# A nanobody against bacterial single-stranded DNA-binding protein 1

This site posed a mixed chemical problem. A helix presented glycine, nonpolar side chains and glutamates side by side, next to a strand bearing methionines. A binder had to cover the greasy surface without stranding the nearby charges. The target was single-stranded DNA-binding protein 1 from Pseudomonadota. All structures and effects on binding described here came from calculation rather than experiment.

Target sequence: MASLNKMQLIGNLGADPDIRYMQDGTPTVTVSVATTDTWKDKDTGNKEEKTEWHRVVFFGGLAEIVGEFLKKGSQIYVEGALRSRNWTDKEGNKRYTTEIMAKEMQMLGKKQDNNKVGNARHGDALPADEDDYYDF

Starting nanobody: EVQLVESGGGLVQAGESLRLSCAASGSISNFEFVGWYRQPPGKQREGVAAILNNDSIVYAESVKGRFAISKANAKNTVYLQMNSLRPEDTAVYYCKVYYNERLYWGQGTQVTVSS

Modelled complex:
């Protein structure tokens, strides 16, 4: 019998990550990631938004990267599996938390460097002779 | 179990370039990540750049566009090309890997950028 438990999202961190380490040294980080849907209301013409918050849990090397490189507002792609866990609050009520157990992450950025420096060798204005630069 | 040896540090002037190398005792294609970190004088250690096991790369904002991380799997070596160096890049640079659910650090190489 086959099954699939896979979640993918792109969203932004709601706060700076707080990396923690288990007793055996394994890093872990839990973050909240926001996804926002927008649409135009047909009746009013107004722009509407709805934001969903997702709990995303990282372990191991991904947790190290998240804790060291991401900040509030960082945009990430993440994929993983959903896991629901329950816990009992101090009043005895059963509570449920759904988390994305991250397996992969990619940092996305507004300012994707364009890898430029292609050649800033500006000073070589070859003003005169064209012989010397027919090399490669 | 994994040993990491950094090299390539030194004293350079602002605006110059430097290339750091990190030689690993294990196959770097098996690491969950490999990366470069630095500790400026009197400050906490901070991340510089890393390559994840899906080959995506992350950079700290302060180095984007100036630094480039790469790896040569056949040589088990990770590189950090540092261009347009600034005095604030002065730090001890460390190689770091995550492998078999453990973190491994190199011993560090000093980079000093004079104005």
């Amino acid at each position: 019998m086959a099954s699939l438990n896979k979640m993918q999202l792109i969203g932004n961190l709601g706060a700076d990550p707080d990396i923690r380490y288990m007793q055996d040294g394994t890093p872990t980080v839990t973050v909240s990631v926001a996804t926002t849907d927008t649409w135009k209301d047909k009746d009013t013409g107004n722009k509407e938004e709805k934001t969903e918050w997702h709990r995303v849990v990282f372990f191991g090397g991904l947790a190290e990267i998240v804790g060291e490189f991401l900040k509030k507002g960082s945009q990430i792609y993440v994929e993983g599996a959903l896991r629901s866990r329950n816990w009992t609050d101090k009043e005895g009520n059963k509570r449920y938390t759904t988390e994305i157990m991250a397996k992969e992450m990619q940092m996305l950025g507004k300012k994707q460097d364009n890898n430029k420096v292609g050649n800033a060798r500006h000073g070589d204005a070859l003003p005169a002779d064209e012989d010397d630069y027919y090399d490669f | 179990e994994v040993q990491l040896v950094e090299s390539g540090g030194g004293l350079v002037q602002a605006g110059e370039s430097l290339r750091l190398s990190c030689a690993a005792s294990g196959s770097i294609s098996n690491f969950e990540f490999v990366g470069w970190y630095r500790q400026p004088p009197g400050k906490q250690r901070e991340g510089v750049a890393a390559i994840l096991n899906n080959d995506s790369i992350v950079y700290a904002e302060s180095v984007k566009g100036r630094f480039a991380i790469s790896k040569a799997n056949a040589k088990n070596t990770v590189y950090l090309q540092m261009n347009s160096l600034r005095p604030e890049d002065t730090a001890v640079y460390y190689c770091k890997v995550y492998y078999n659910e453990r973190l491994y650090w190199g011993q560090g190489t000093q980079v000093t950028v004079s104005s």

Numbering is sequential along each chain, not an antibody scheme, and residues are the nanobody's unless assigned to the target.

In the starting model, CDR1 lay against the target helix at Gly61, Glu64 and Ile65, while CDR2 bridged that helix and the strand from Met105 to Met107. In CDR3, Lys96 formed a salt bridge with target Glu64. Each round was compared with the best design so far.

## Round 1

Leu52Lys/Tyr59Asn/Tyr98Gly was predicted to be strongly deleterious and gave no reliable pose. In CDR2, Leu52 had rested on target Ile65 and Met105, and Tyr59 had grazed target Phe69. Tyr98 in CDR3 had covered target Pro27, Gly60 and Gly61. Burying a charge or removing that ring could each have been costly.

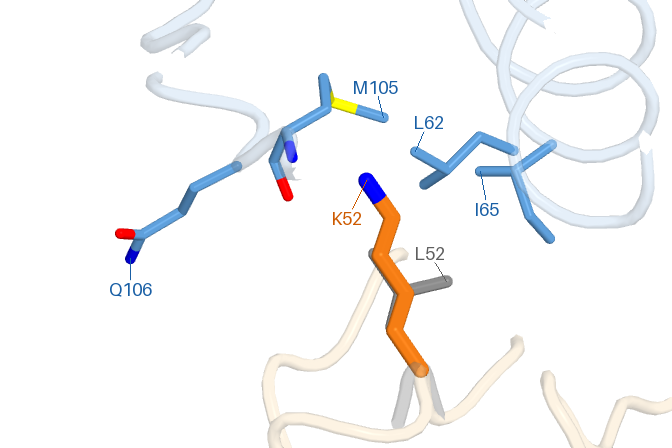
Leu52Lys overlaid on the earlier pose near target Ile65 and Met105, with the old side chain gray, the new orange and target residues blue. The close-ups each come from a single predicted structure, whose polar contacts are dashed; the text goes by what most predictions agree on, which may be fewer bonds.

## Round 2

Phe33Trp/Ala50Ile/Tyr98Phe also had a strongly deleterious predicted effect, with no dependable placement. Phe33 in CDR1 had packed against target Gly61, Glu64 and Ile65, and Ala50 in CDR2 against target Phe69. Larger side chains may not have fitted, but Tyr98 lost its hydroxyl at the same time.

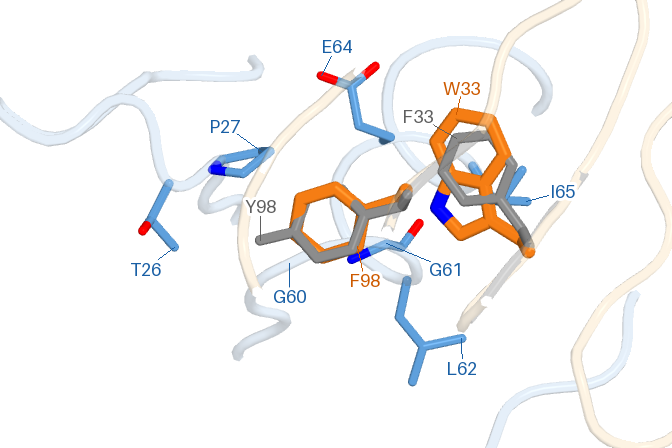
Phe33Trp/Tyr98Phe overlaid on the earlier pose near target Pro27, Gly61 and Ile65.

## Round 3

Phe31Tyr was predicted to be beneficial and was carried forward. Neither ring made steady contact with the target from this CDR1 position, so the contacts did not explain the gain.

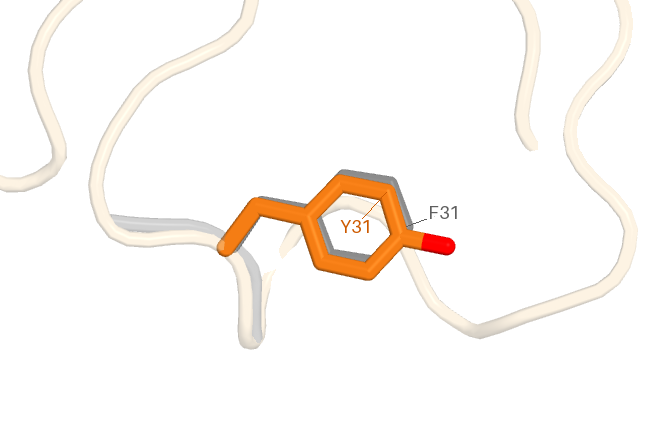
Phe31Tyr, with no target residue close enough to draw.

## Round 4

Tyr98Phe alone was predicted to be strongly deleterious. The ring still lay on target Gly60 and Gly61, but the pose shifted. Glu32 lost a hydrogen bond to the backbone of target Leu62, Tyr37 left target Phe69, and Leu52 left target Met105. The hydroxyl apparently helped seat the nanobody, although no hydrogen bond from it to the target was seen.

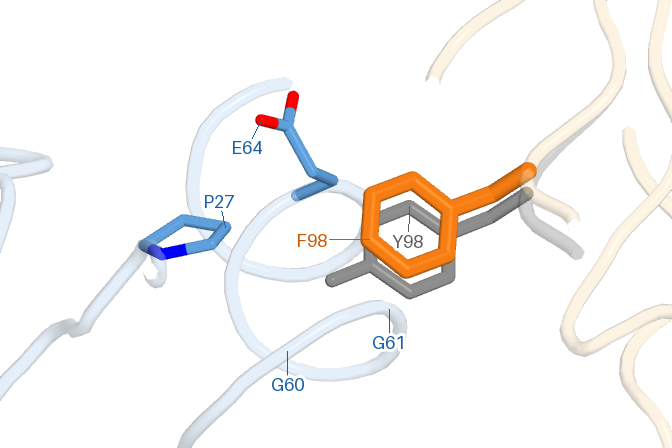
Tyr98Phe beside target Pro27, Gly60, Gly61 and Glu64.

## Round 5

Phe33Tyr/Ile57Leu came out as beneficial in the prediction and became the best design so far. Tyr33 kept the packing on target Gly61 and Ile65 and added a hydrogen bond to target Glu64, while Leu57 in CDR2 brushed target Met107. In the shifted pose, target Glu68 exchanged its hydrogen bond with the Gly47 backbone for one with Tyr37 and a salt bridge with Lys96. Better pairing of the glutamates may have helped, but neither mutation was isolated.

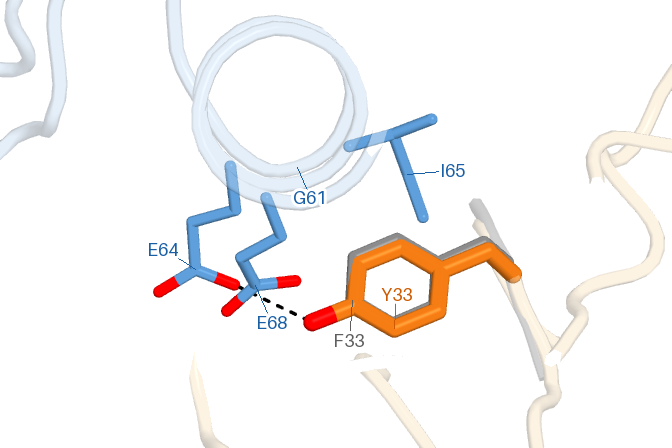
Phe33Tyr beside target Gly61, Glu64, Ile65 and Glu68.

## Round 6

For Ser56Asp/Leu103Val, the prediction was strongly deleterious. Ser56 in CDR2 had packed on target Gln106, and Leu103 in CDR3 on target Glu64; their replacements only skimmed those residues. The pose moved, and Asn54 lost its hydrogen bond to the backbone of target Met105. A carboxylate may have been unwelcome near the strand's carbonyl oxygens.

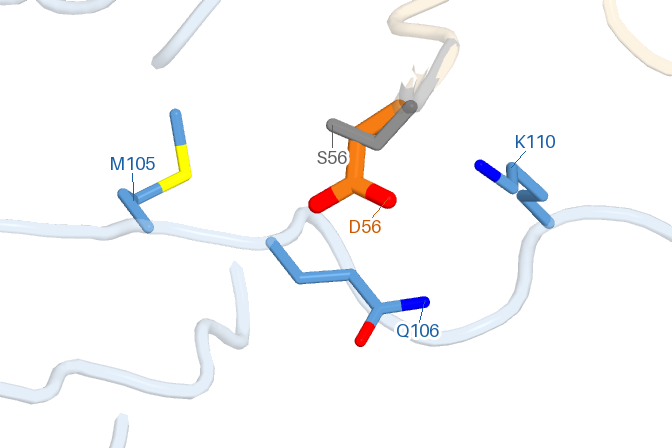
Ser56Asp near target Met105, Gln106 and Lys110.

## Round 7

Leu52Gln/Asn54Pro/Leu103Lys was predicted to be strongly deleterious, leaving the pose uncertain. Glutamine made the contact with target Ile65 and Met105 polar, proline removed the amide that could bond to the target strand, and lysine replaced the leucine against target Glu64. Their contributions could not be separated.

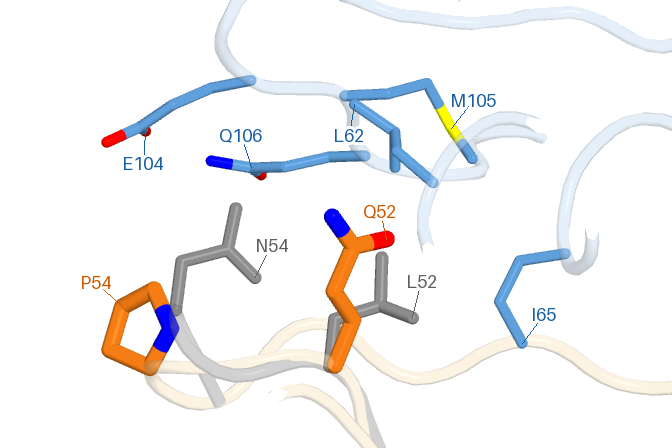
Leu52Gln/Asn54Pro overlaid on the earlier pose near target Ile65 and Met105.

## Round 8

Asn54Thr/Leu57Ala/Val58Arg likewise proved strongly deleterious in the prediction, with no credible pose. Val58 in CDR2 had nestled among target Ile65, Phe69 and Met107, an unlikely home for a long, charged arginine. Losing the Asn54 hydrogen bond could also have contributed.

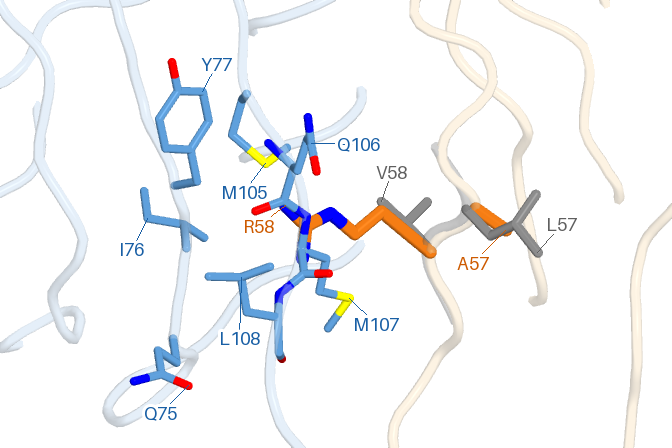
Val58Arg/Leu57Ala overlaid on the earlier pose near target Met105, Gln106 and Met107.

## Round 9

Val58Phe was predicted to be deleterious. The ring kept valine's partners and also reached target Met105 and Gln106, but the pose shifted. Tyr33 and Tyr37 lost their hydrogen bonds to the target glutamates, and Leu52 came off target Met105. The extra bulk seemed to gain local contact at its neighbors' expense.

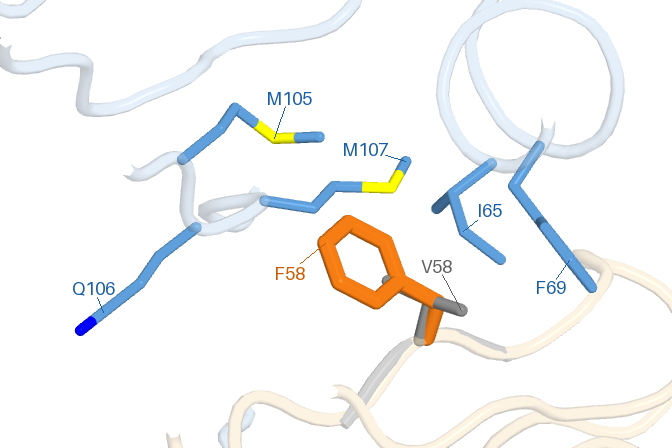
Val58Phe among target Ile65, Phe69, Met105 and Met107.

## Round 10

Tyr33Phe/Glu101Gly/Leu103Tyr had a beneficial predicted effect and was kept. Phe33 went back to packing on target Glu64 without a hydrogen bond, and neither CDR3 replacement touched the target steadily. In the shifted pose, Gly47 again replaced Tyr37 in bonding to target Glu68, and Tyr98 regained target Pro27. Removing Glu101 might have eased repulsion from the acidic helix, but no single mutation could be credited.

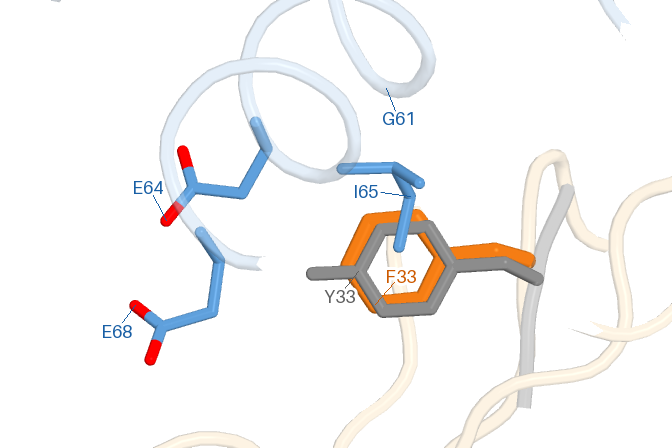
Tyr33Phe beside target Gly61, Glu64, Ile65 and Glu68.

## Round 11

Ala50Leu/Ser56Tyr/Tyr59Leu was predicted to be strongly deleterious, and no convincing complex emerged. Two small residues had grown, Ala50 against target Phe69 and Ser56 against target Gln106, so crowding was plausible. Tyr59 had made only glancing contact.

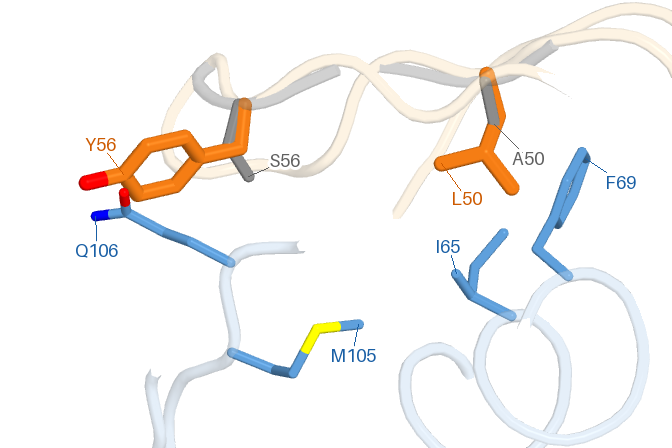
Ser56Tyr/Ala50Leu overlaid on the earlier pose near target Phe69 and Gln106.

## Round 12

Leu57Pro was predicted to be neutral and was not adopted. Like leucine, proline grazed target Met107, and it also brushed target Tyr134. The pose moved and Leu52 reached target Leu62, with no clear net benefit.

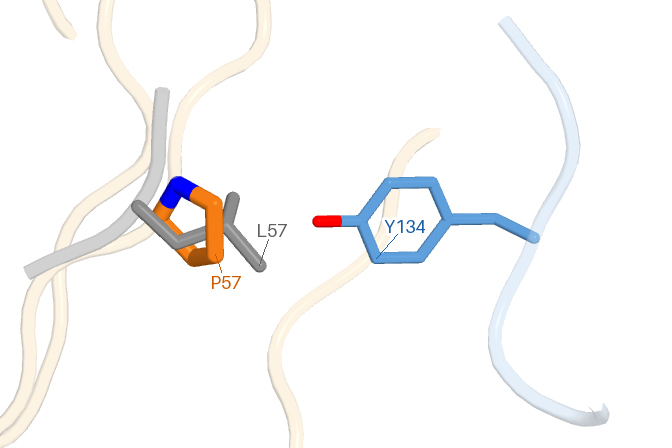
Leu57Pro near target Tyr134.

## Round 13

Asn53Ser was neutral in the prediction, so asparagine stayed. Neither side chain engaged the target steadily, consistent with this CDR2 position lying outside the contact surface.

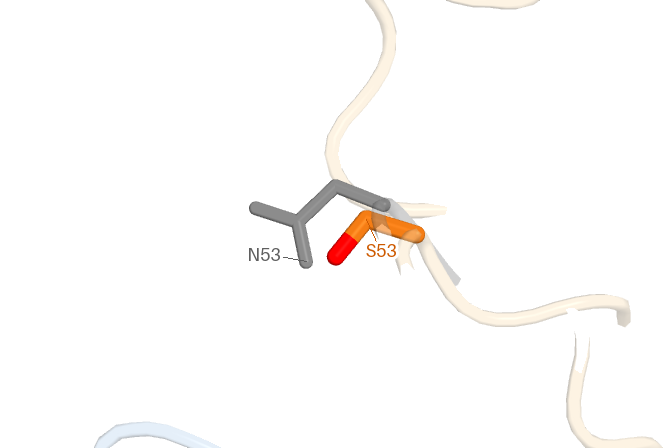
Asn53Ser, with no target residue close enough to draw.

## Round 14

Tyr98His was predicted to be strongly deleterious and yielded no trustworthy pose. Glycines expose the backbone to a flat ring, and the smaller imidazole probably covered target Pro27, Gly60 and Gly61 poorly. Since phenylalanine had also fared badly, both tyrosine's ring and its hydroxyl appeared to matter.

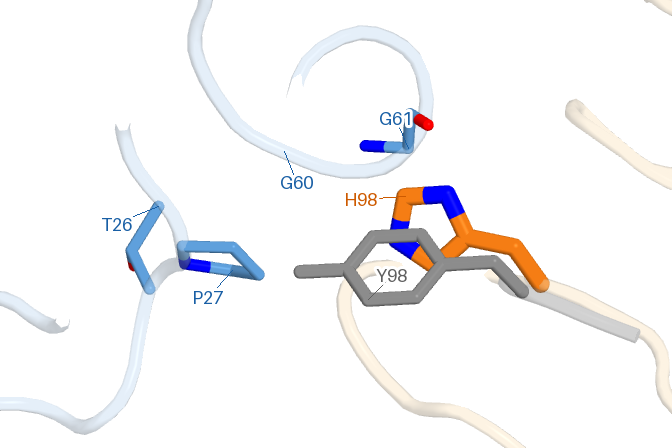
Tyr98His overlaid on the earlier pose near target Pro27, Gly60 and Gly61.

## Round 15

Glu32Phe carried a strongly deleterious prediction, again without a settled pose. Glu32 in CDR1 had hydrogen-bonded to the backbone of target Gly61. Backbone amides at the start of a helix often welcome a carboxylate, and a phenyl ring could not have filled that role.

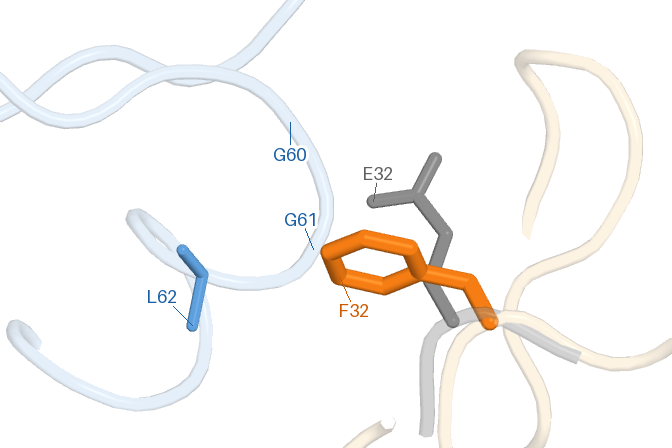
Glu32Phe overlaid on the earlier pose near target Gly60, Gly61 and Leu62.

## Round 16

Tyr103Ala was predicted to be beneficial and was retained. The tyrosine had made no steady contact, and alanine only just reached target Glu64. As the pose shifted, Ser56 gained a hydrogen bond to the backbone of target Met105, framework Ser70 met target Leu126, and Tyr98 took over packing on target Glu64 from Phe33. Removing the ring may have let the nanobody settle better.

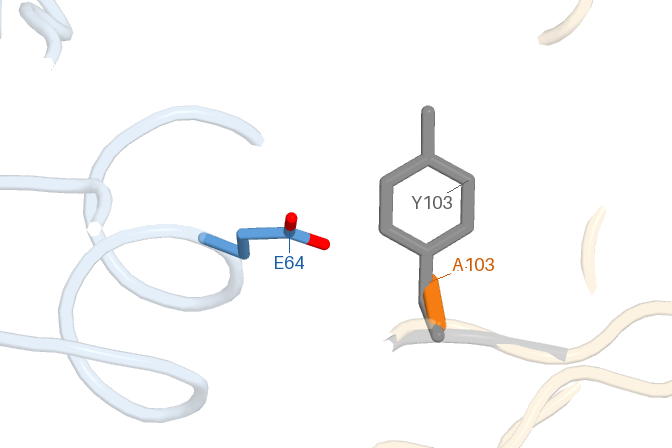
Tyr103Ala near target Glu64.

## Round 17

The predicted effect of Phe33Leu/Ser56Pro was strongly deleterious, and the pose became unreliable. Leucine removed the flat ring from target Gly61 and Ile65, while proline could not donate a hydrogen bond to target Met105 as serine could. Either change might have been responsible.

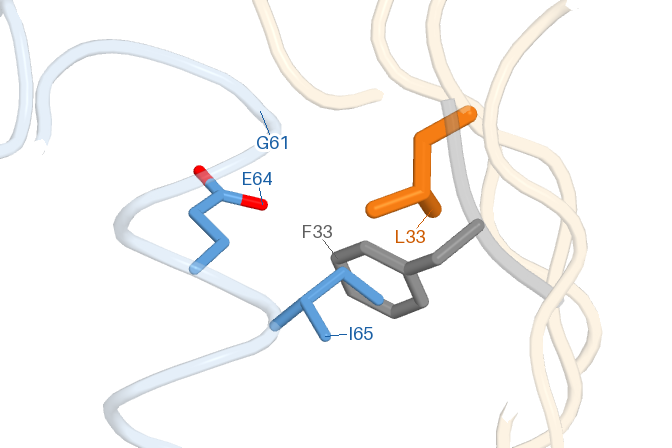
Phe33Leu beside target Gly61, Glu64 and Ile65.

## Round 18

Leu57Val was predicted to be neutral, and leucine remained. Valine gave up the faint contact with target Met107, and the shifted pose lost the new Ser56 and Ser70 contacts from round 16. Those alone were therefore unlikely to explain that round's gain.

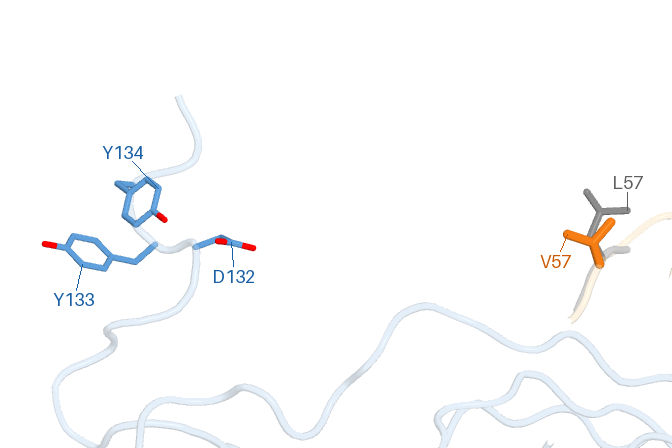
Leu57Val near target Asp132, Tyr133 and Tyr134.

## What this target wants from a binder

The best design overall came from round 16 and differed from the start by Phe31Tyr/Ile57Leu/Glu101Gly/Leu103Ala. It was predicted to bind far better, with a confidently modelled interface.

Final nanobody: EVQLVESGGGLVQAGESLRLSCAASGSISNYEFVGWYRQPPGKQREGVAAILNNDSLVYAESVKGRFAISKANAKNTVYLQMNSLRPEDTAVYYCKVYYNGRAYWGQGTQVTVSS

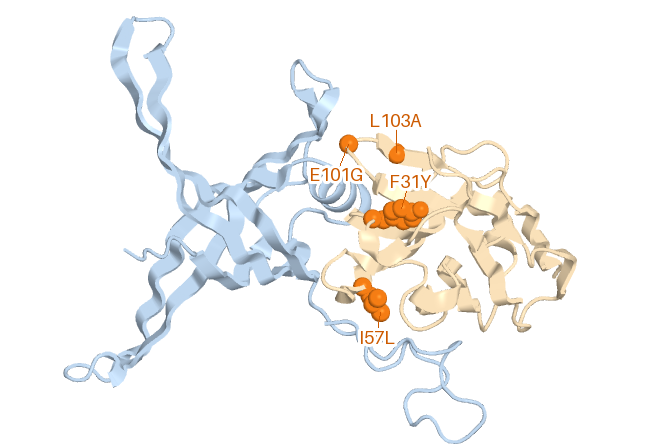
The final complex, with the target pale blue, the nanobody pale orange and side chains that differ from the start as orange spheres.

At the start of the target helix, the predictions favored Tyr98 over the glycines, Glu32 bonding to the backbone, and phenylalanine or tyrosine at position 33. Lys96 paired with target Glu64, and Tyr37 and Gly47 met target Glu68, though these three positions were never varied.

Across the target's nonpolar patch of Ile65, Phe69, Met105 and Met107, they favored modest hydrophobic side chains: Ala50, Leu52 and Val58. Small polar residues, Asn54 and Ser56, suited the target strand. The evidence for positions 50, 52, 54 and 56 came only from combined mutations.

The predictions argued against replacing Tyr98, putting a ring at position 32 or 58, and adding charge or bulk to the CDR2 contact face. The lasting gains came with changes at the margins, including a small residue at position 103, while the central side chains ended as they began.